# Nanobody mutations at the AfsQ1 interface

The target is the bacterial transcriptional regulatory protein AfsQ1: MSEKKILFVDDEVQILQMLEEAFKLYDYKVLTAESAESALEILAKESIMVMFLDLKLPGMSGIDLCRQIRKKNQIAVIHALTGYSNFFGLLECRSAGFDDFFIKPVGLKALFKAAESAFEKIERWKVFEYDLA

The starting nanobody, numbered sequentially along its chain, is: QVQLQESGGGLVQPGGSLRLSCSASGSDNIFFTMGWYRQALGKQRELVANIWLSGSTNYIDSVKGRFTISRDNAKNMVYLQMNSLKPEDTAVYFCNAQEWLVGRRLEIYDYWGQGTQVTVSS

Predicted starting complex, target first:
Amino acid sequence: MSEKKILFVDDEVQILQMLEEAFKLYDYKVLTAESAESALEILAKESIMVMFLDLKLPGMSGIDLCRQIRKKNQIAVIHALTGYSNFFGLLECRSAGFDDFFIKPVGLKALFKAAESAFEKIERWKVFEYDLA
Amino acid sequence: QVQLQESGGGLVQPGGSLRLSCSASGSDNIFFTMGWYRQALGKQRELVANIWLSGSTNYIDSVKGRFTISRDNAKNMVYLQMNSLKPEDTAVYFCNAQEWLVGRRLEIYDYWGQGTQVTVSS
């Protein structure tokens, strides 16, 4: 049985705790990181194809994190979460390799819909992986 | 515009039962917490019962064993089954729902219904 793994990256622990609790109820395996550096450590050990990255992080930004991820993973569906005061242009997010972005504050329903859509996309792309053998 | 609409209040004799319902409209959002509060004449609004998205519940002591809170997440509905009603349960009952949002920090917003009167008298 394929696990549906999601990575959330946000420096606010209470946000990560809420997201983990909520998404586990819907049968997702949830991994969380408080920084881009911690996220990269997780990604070195885990195959994760759906991610939500806060753009404003201490140290390495979410934009830079996405660029690092894309050096090794062109298939994952990566979503940006951004605040108005830290808004990066759509072009910069696309150029970094984000598949979509959400302007904070954002509710659980929007994130659930994004996750569902992301996994449907990943399932379709499995056909390409199978055929490229 | 999130709007909460209560129904099911009314007049009932002691020992009777009522079922309150509350629907949330104006948003297709998921509420992390939903609940019922009540306010008797001349008193402050008090919690009666809460229910979390997980299904976990909390009740004030005076209603434990008599009241049951439940929710339907797909319909954004919350219910309060009130059994063995007593005159001291007489109050306006308010539906509450909380959105929990991912902002810079965790953001919690409360929404309230207009209330429904429950009167327990012989």

None of these binders has been made or tested, so every structure and outcome here is a prediction.

## The CDR3 and CDR1 loops

What does G103M, in the nanobody's CDR3, do to the starting design?

Result: The variant is far inferior by the score, and the starting design remains the parent sequence. The backbone of G103 hydrogen-bonds to target K104, but with methionine the nanobody cannot be placed reliably on the target. A long side chain may crowd this spot or distort the loop.

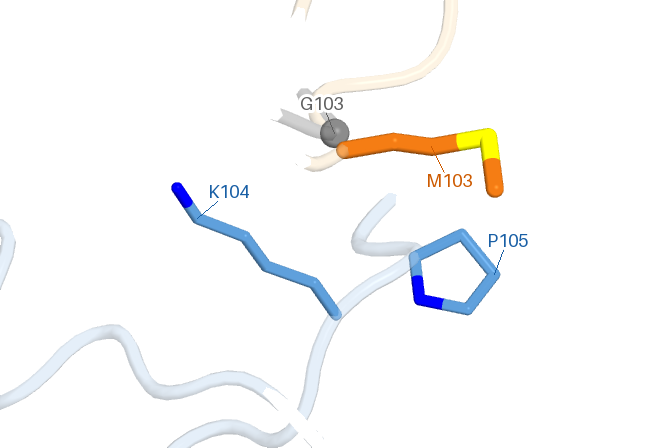
G103M beside target K104 and P105, with the old side chain in gray, the new one in orange and target residues in blue. Dashes in these pictures mark polar contacts in a single prediction; the text follows the consensus of the predictions, so the two can differ.

How does D28S, which removes a negative charge from CDR1, fare?

Result: This variant is expected to be a stronger binder and becomes the parent sequence. D28 forms a salt bridge with target K113, whereas serine only grazes target K109. These contacts do not explain the gain, though they suggest that the salt bridge is dispensable.

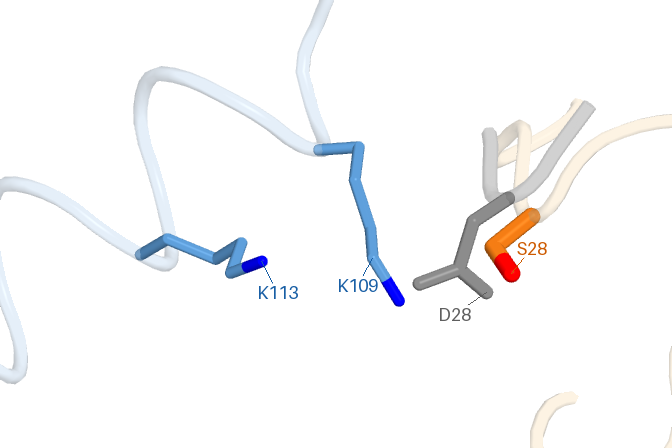
D28S with target K109 and K113.

What happens when G103A adds a methyl group to CDR3?

Result: The score is essentially unchanged, and the parent sequence keeps glycine. Alanine preserves the backbone hydrogen bond to target K104, although binder L101 loses its contact with target V106. The site appears to have room for a very small side chain.

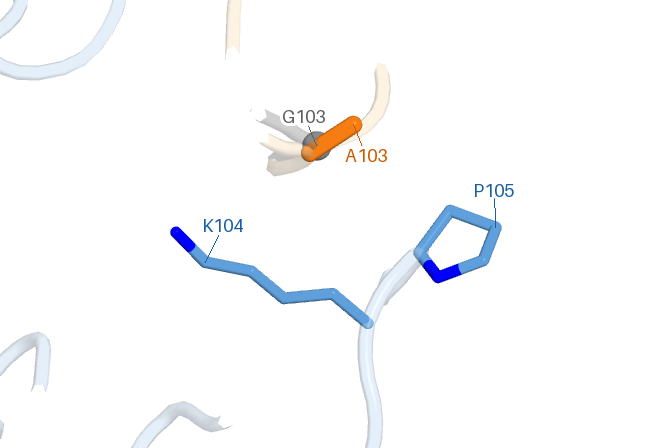
G103A with target K104 and P105.

What comes of pairing I30P in CDR1 with L101Q in CDR3?

Result: A weaker binder is expected, so neither mutation is kept. I30 rests against target L108, K109 and F112, of which proline retains only L108. L101 lies against target P105 and V106, while the polar glutamine merely skims that stretch. Binder N29 gains contact with target G107 and hydrogen bonds to the backbone of L108 and K109. The lost nonpolar packing probably outweighs these gains, but the cost cannot be assigned to either mutation alone.

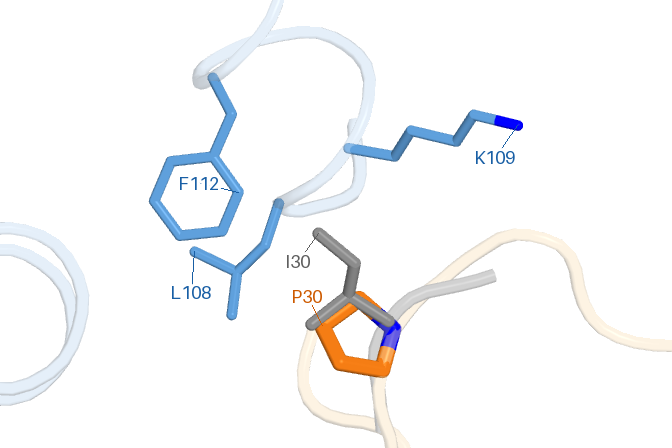
I30P with target L108, K109 and F112.

## CDR2 and the loops around it

Does L53I, which moves a side-chain branch in CDR2, matter?

Result: The variant is superior by the score and is the new parent sequence. Isoleucine keeps leucine's contacts with target A22 and L25 and also reaches F112, on another helix. Binder F32 gains contact with target A22, and binder S54 with target K24, while packing is lost between binder I30 and target L108 and between binder V102 and target L19. Isoleucine's shape seems to suit the nonpolar patch where these helices meet.

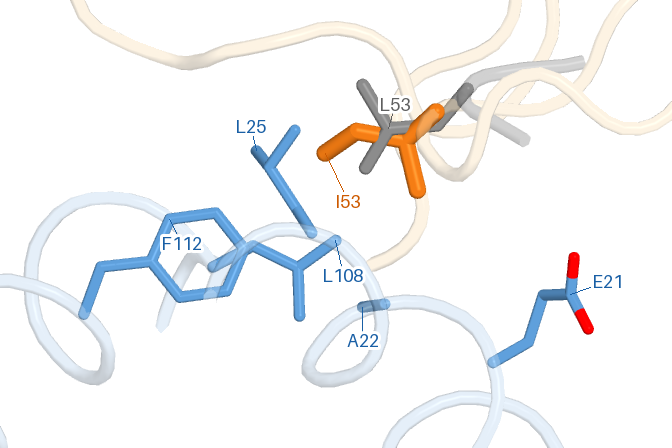
L53I among target E21, A22, L25, L108 and F112.

What if both CDR1 and CDR2 are trimmed, with I30V and W52F?

Result: Together they give what is expected to be a stronger binder, and both join the parent sequence. I30 by now only brushes target L108, K109 and F112, whereas valine settles against L108. Phenylalanine likewise lies against target E21, which tryptophan hardly meets, and the backbone of binder S28 gains a hydrogen bond to target K109. Smaller side chains may let the loops sit closer, though their separate contributions are unknown.

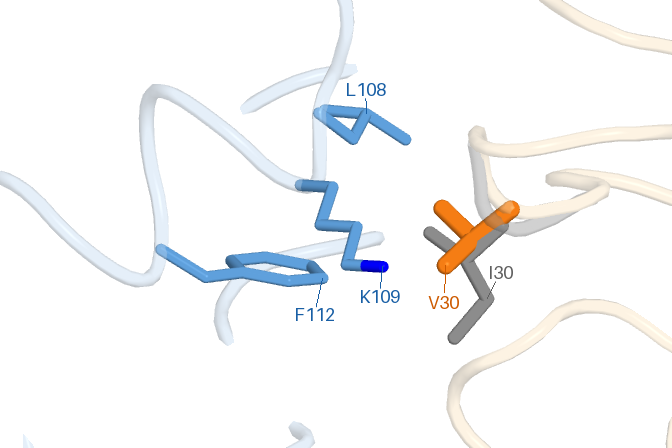
I30V with target L108, K109 and F112.

How does the design respond to R104S in CDR3?

Result: It is about level by the score, and arginine stays. R104 sits near target K56, another positive charge, while serine makes only glancing contact with target K104. Removing a possible repulsion brings no clear benefit, which suggests that this position contributes little.

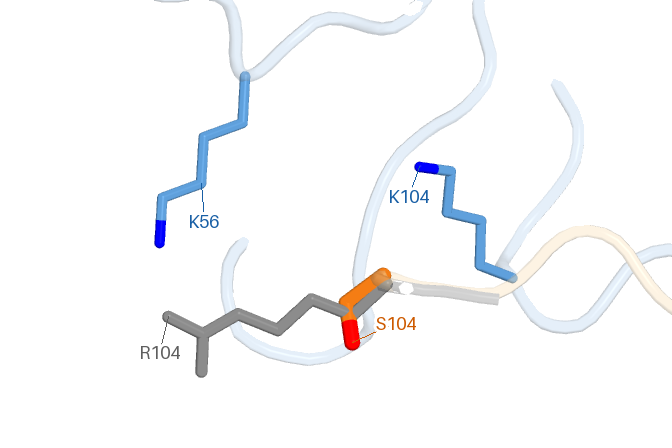
R104S with target K56 and K104.

What is the effect of serines in CDR2 and CDR3, through F52S and L106S?

Result: The variant is expected to be a much weaker binder and is set aside. S52 hydrogen-bonds to target E21 in place of the ring's packing, and S106 keeps none of leucine's hold on target Q14, I15 and M18. Binder W100 gains contacts with target I15, L19 and L108, but binder F32 leaves L108, and target E21 loses its packing with binder S54 and its hydrogen bond with binder S56. Loss of hydrophobic surface is a likely cause, at either position or both.

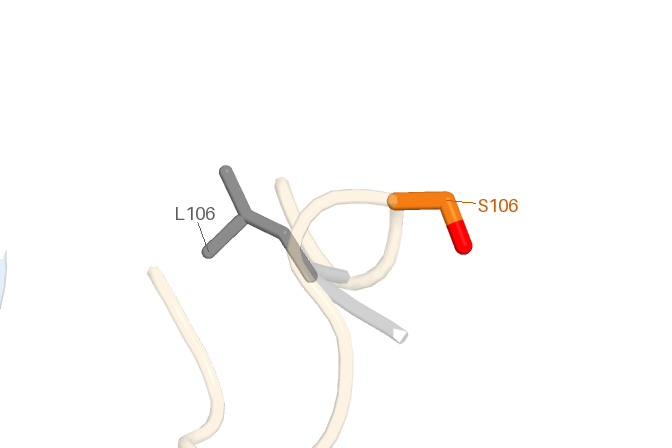
L106S, with the old binder laid onto the new pose and no target residue near enough to draw.

How do the tyrosines of F52Y in CDR2 and R104Y in CDR3 compare with the parent sequence?

Result: Predicted binding is about the same, and neither is adopted. Y52 rests against target E21 as phenylalanine does. Y104 removes the positive charge near target K56 and only grazes target K104. This fits the idea that either ring serves at binder position 52 and that position 104 is permissive.

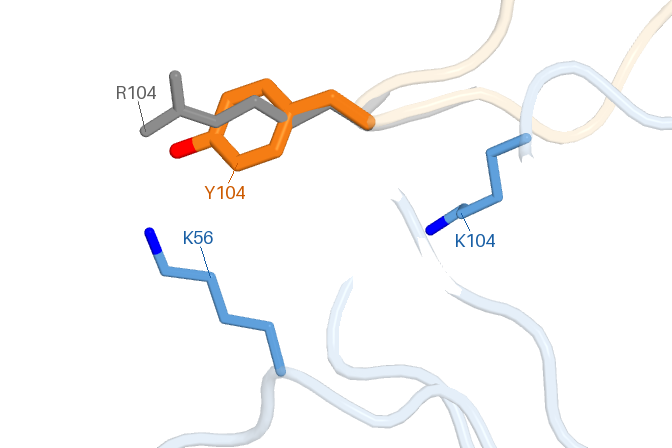
R104Y with target K56 and K104.

What does S56Y, which adds an aromatic ring to CDR2, bring?

Result: By the score it is far inferior, so serine stays. S56 hydrogen-bonds to target E21, while tyrosine gives up that bond for faint contact with target L25. Binder F52 also loses its packing with target E21, binder I53 parts from target A22, and the bond from binder S28 to target K109 disappears. Such scattered losses suggest that the bulky ring shifts the whole nanobody.

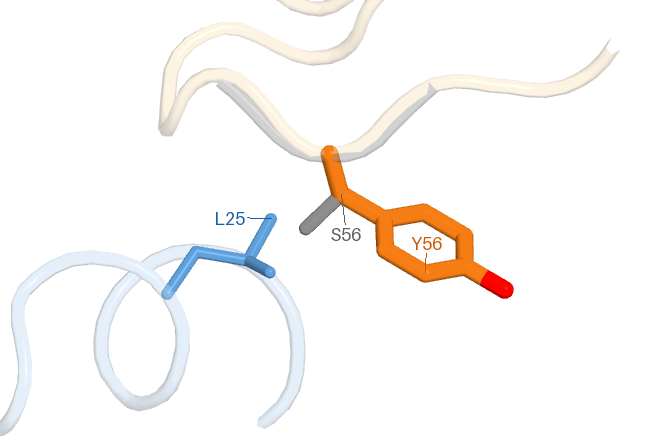
S56Y near target L25, with the old binder laid onto the new pose.

## The helix face around target I15 and M18

What follows when F52Y in CDR2 is combined with V102R in CDR3?

Result: A much weaker binder is expected, and the parent sequence stands. F52 lies against target E21, and V102 nestles against target I15 while its backbone hydrogen-bonds to that of target V106. The variant yields no trustworthy model of the complex. Since F52Y is tolerated alongside R104Y, suspicion falls on the long, charged arginine in a nonpolar site, although V102R is not tried alone.

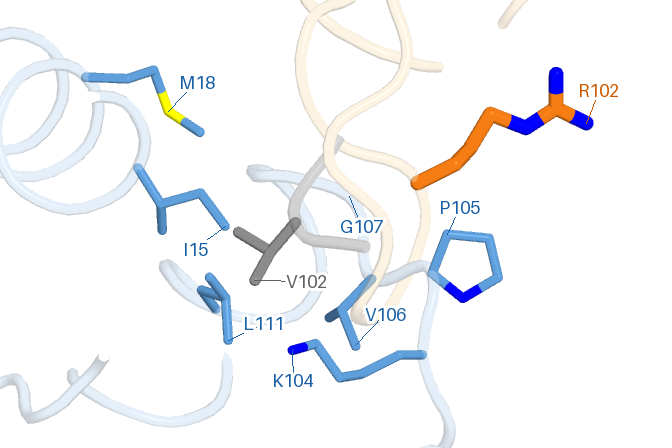
V102R laid onto the earlier design's pose, among target residues including I15, M18, V106 and L111.

How does F32P in CDR1 turn out?

Result: It is far inferior by the score and is dropped. The ring of F32 spans target M18, E21, A22 and L108, linking two helices, and with proline the binding arrangement becomes uncertain. Proline cannot cover the same surface and also restricts the backbone, and either effect could account for the result.

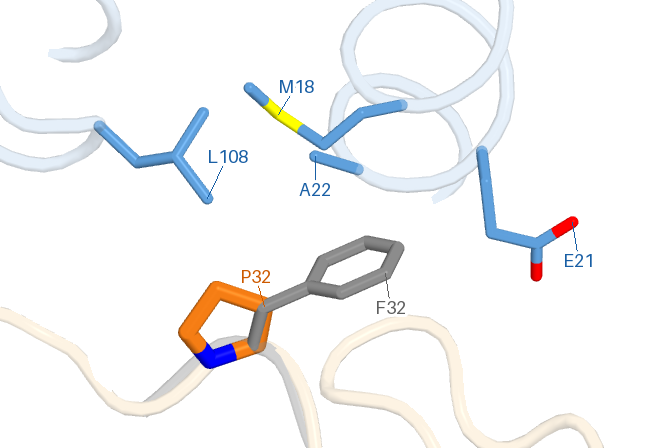
F32P laid onto the earlier design's pose, with target M18, E21, A22 and L108.

## The target stretch from K104 to K109

What do N29Y in CDR1 and G103Y in CDR3 do together?

Result: The pair is expected to make a much weaker binder and is not carried forward. In the parent sequence, N29 hydrogen-bonds to the backbone of target K109, and the G103 backbone to target K104. The variant has no dependable placement. Crowding at binder position 103 would agree with G103M, but replacing N29 may also cost something.

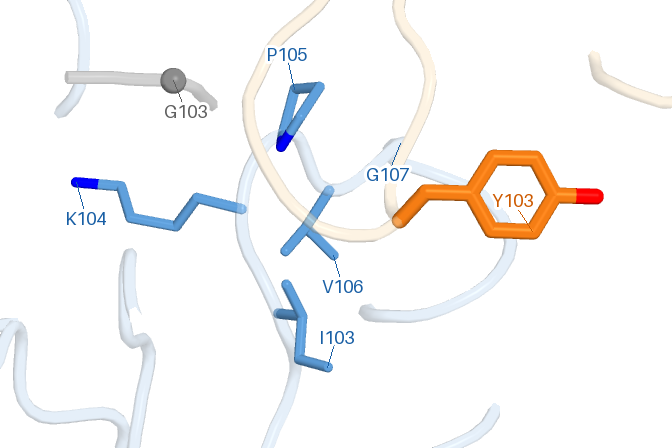
G103Y laid onto the earlier design's pose, beside target I103 through G107.

Does S28N, a somewhat larger polar residue in CDR1, change anything?

Result: The variant is comparable by the score, and serine is retained. Asparagine only brushes target K109, without the backbone hydrogen bond that S28 makes. Binder N29 also loses its bond to K109, and binder V30 its packing with target L108. The contacts do not explain why these losses cost so little.

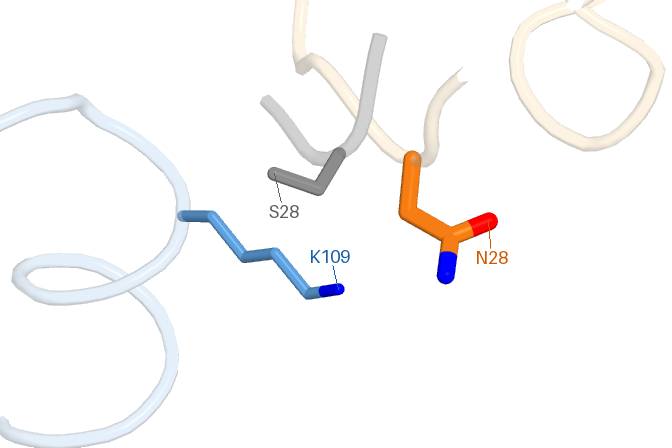
S28N with target K109.

Where do L101I and G103E, both in CDR3, leave the design?

Result: They leave it far inferior by the score, and both are discarded. L101 normally lies against target P105 and V106, next to the bond from binder G103 to target K104, but this variant cannot be positioned with confidence. Glutamate may be too large despite the nearby lysine's opposite charge, though isoleucine's different branching could also contribute.

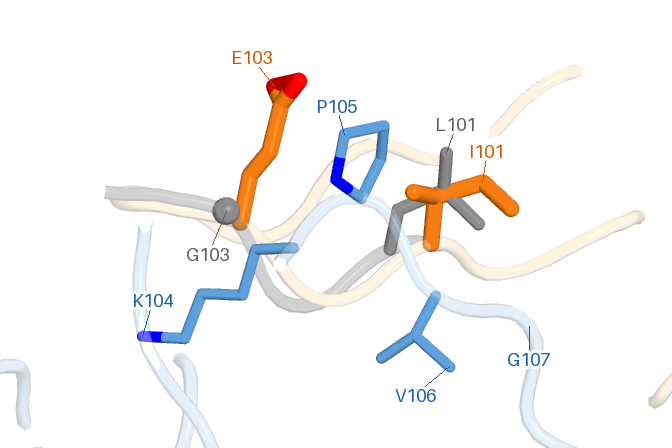
G103E and L101I with target K104, P105, V106 and G107.

What about a positive charge in CDR3, through G103R alone?

Result: This is expected to be a much weaker binder, so glycine remains. No reliable complex emerges to show whether the backbone bond to target K104 survives. Repulsion from that lysine is possible, but size is the simpler inference, since variants with methionine, tyrosine or glutamate here also fare badly while alanine is tolerated.

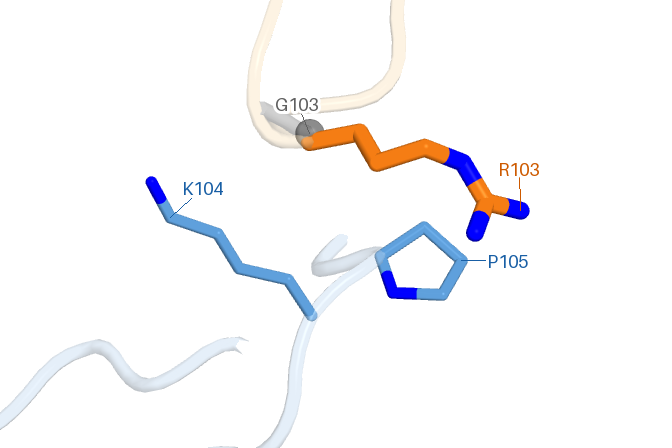
G103R with target K104 and P105.

How does L101N, an amide of roughly leucine's size, perform in CDR3?

Result: The variant is far inferior by the score, and the parent sequence is unchanged. Leucine covers target P105 and V106, whereas with asparagine the model finds no convincing way to bind. These nonpolar target residues probably need a hydrophobic partner, a reading consistent with the earlier variant containing L101Q.

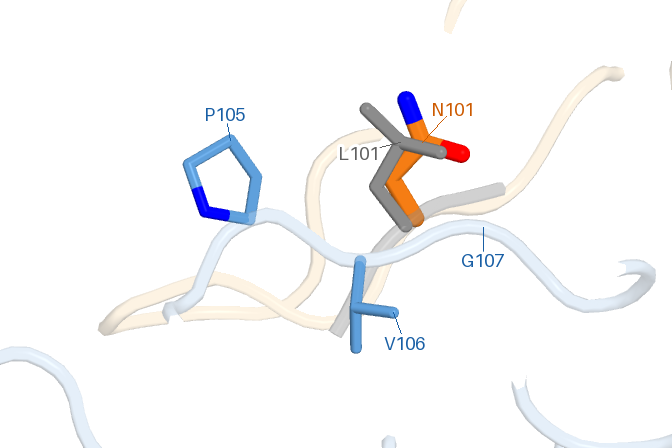
L101N with target P105, V106 and G107.

## The interface as a whole

The best design carries D28S, I30V, W52F and L53I. It is far superior to the starting design by the score, and its interface is predicted with confidence.

Its sequence is: QVQLQESGGGLVQPGGSLRLSCSASGSSNVFFTMGWYRQALGKQRELVANIFISGSTNYIDSVKGRFTISRDNAKNMVYLQMNSLKPEDTAVYFCNAQEWLVGRRLEIYDYWGQGTQVTVSS

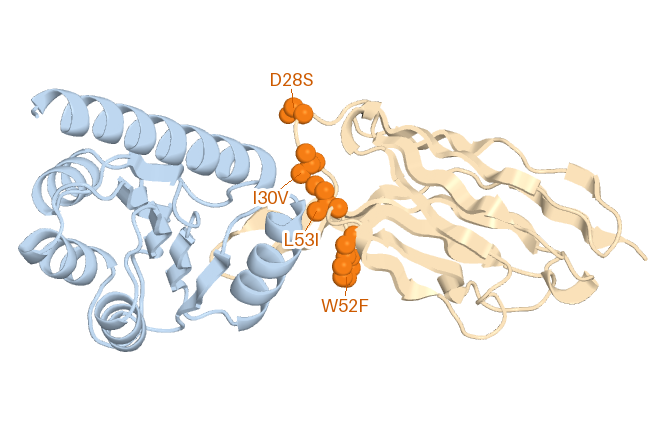
The final complex, with the target in pale blue, the binder in pale orange and the side chains that differ from the start as orange spheres.

What does AfsQ1 want from a binder?

The predictions favor well-fitted hydrophobic side chains against the target's helices. Binder F32 spans target M18, E21, A22 and L108, and isoleucine at binder position 53 suits target A22, L25 and F112 better than leucine does. Binder W100 and L106 cover the area around target M18, although neither is varied alone. Binder V30 and F52 are favored as a pair over their larger predecessors. Around target E21, the models favor that phenyl ring together with small hydrogen-bonding residues, binder S54 and S56.

Along the target loop from K104 to V106, the predictions favor a close-fitting CDR3, with nonpolar L101 and V102, glycine or alanine at 103, and backbone hydrogen bonds from 102 and 103. Binder position 104 appears tolerant, and at 28 serine is preferred to aspartate, with asparagine comparable to serine.

The changes to avoid in the binder, as far as the predictions go, are large side chains at 103, a bulky ring at 56, proline at 32 and a polar residue at 101. Arginine at 102 and serines at 52 and 106 also look unfavorable, though that evidence comes only from paired mutations.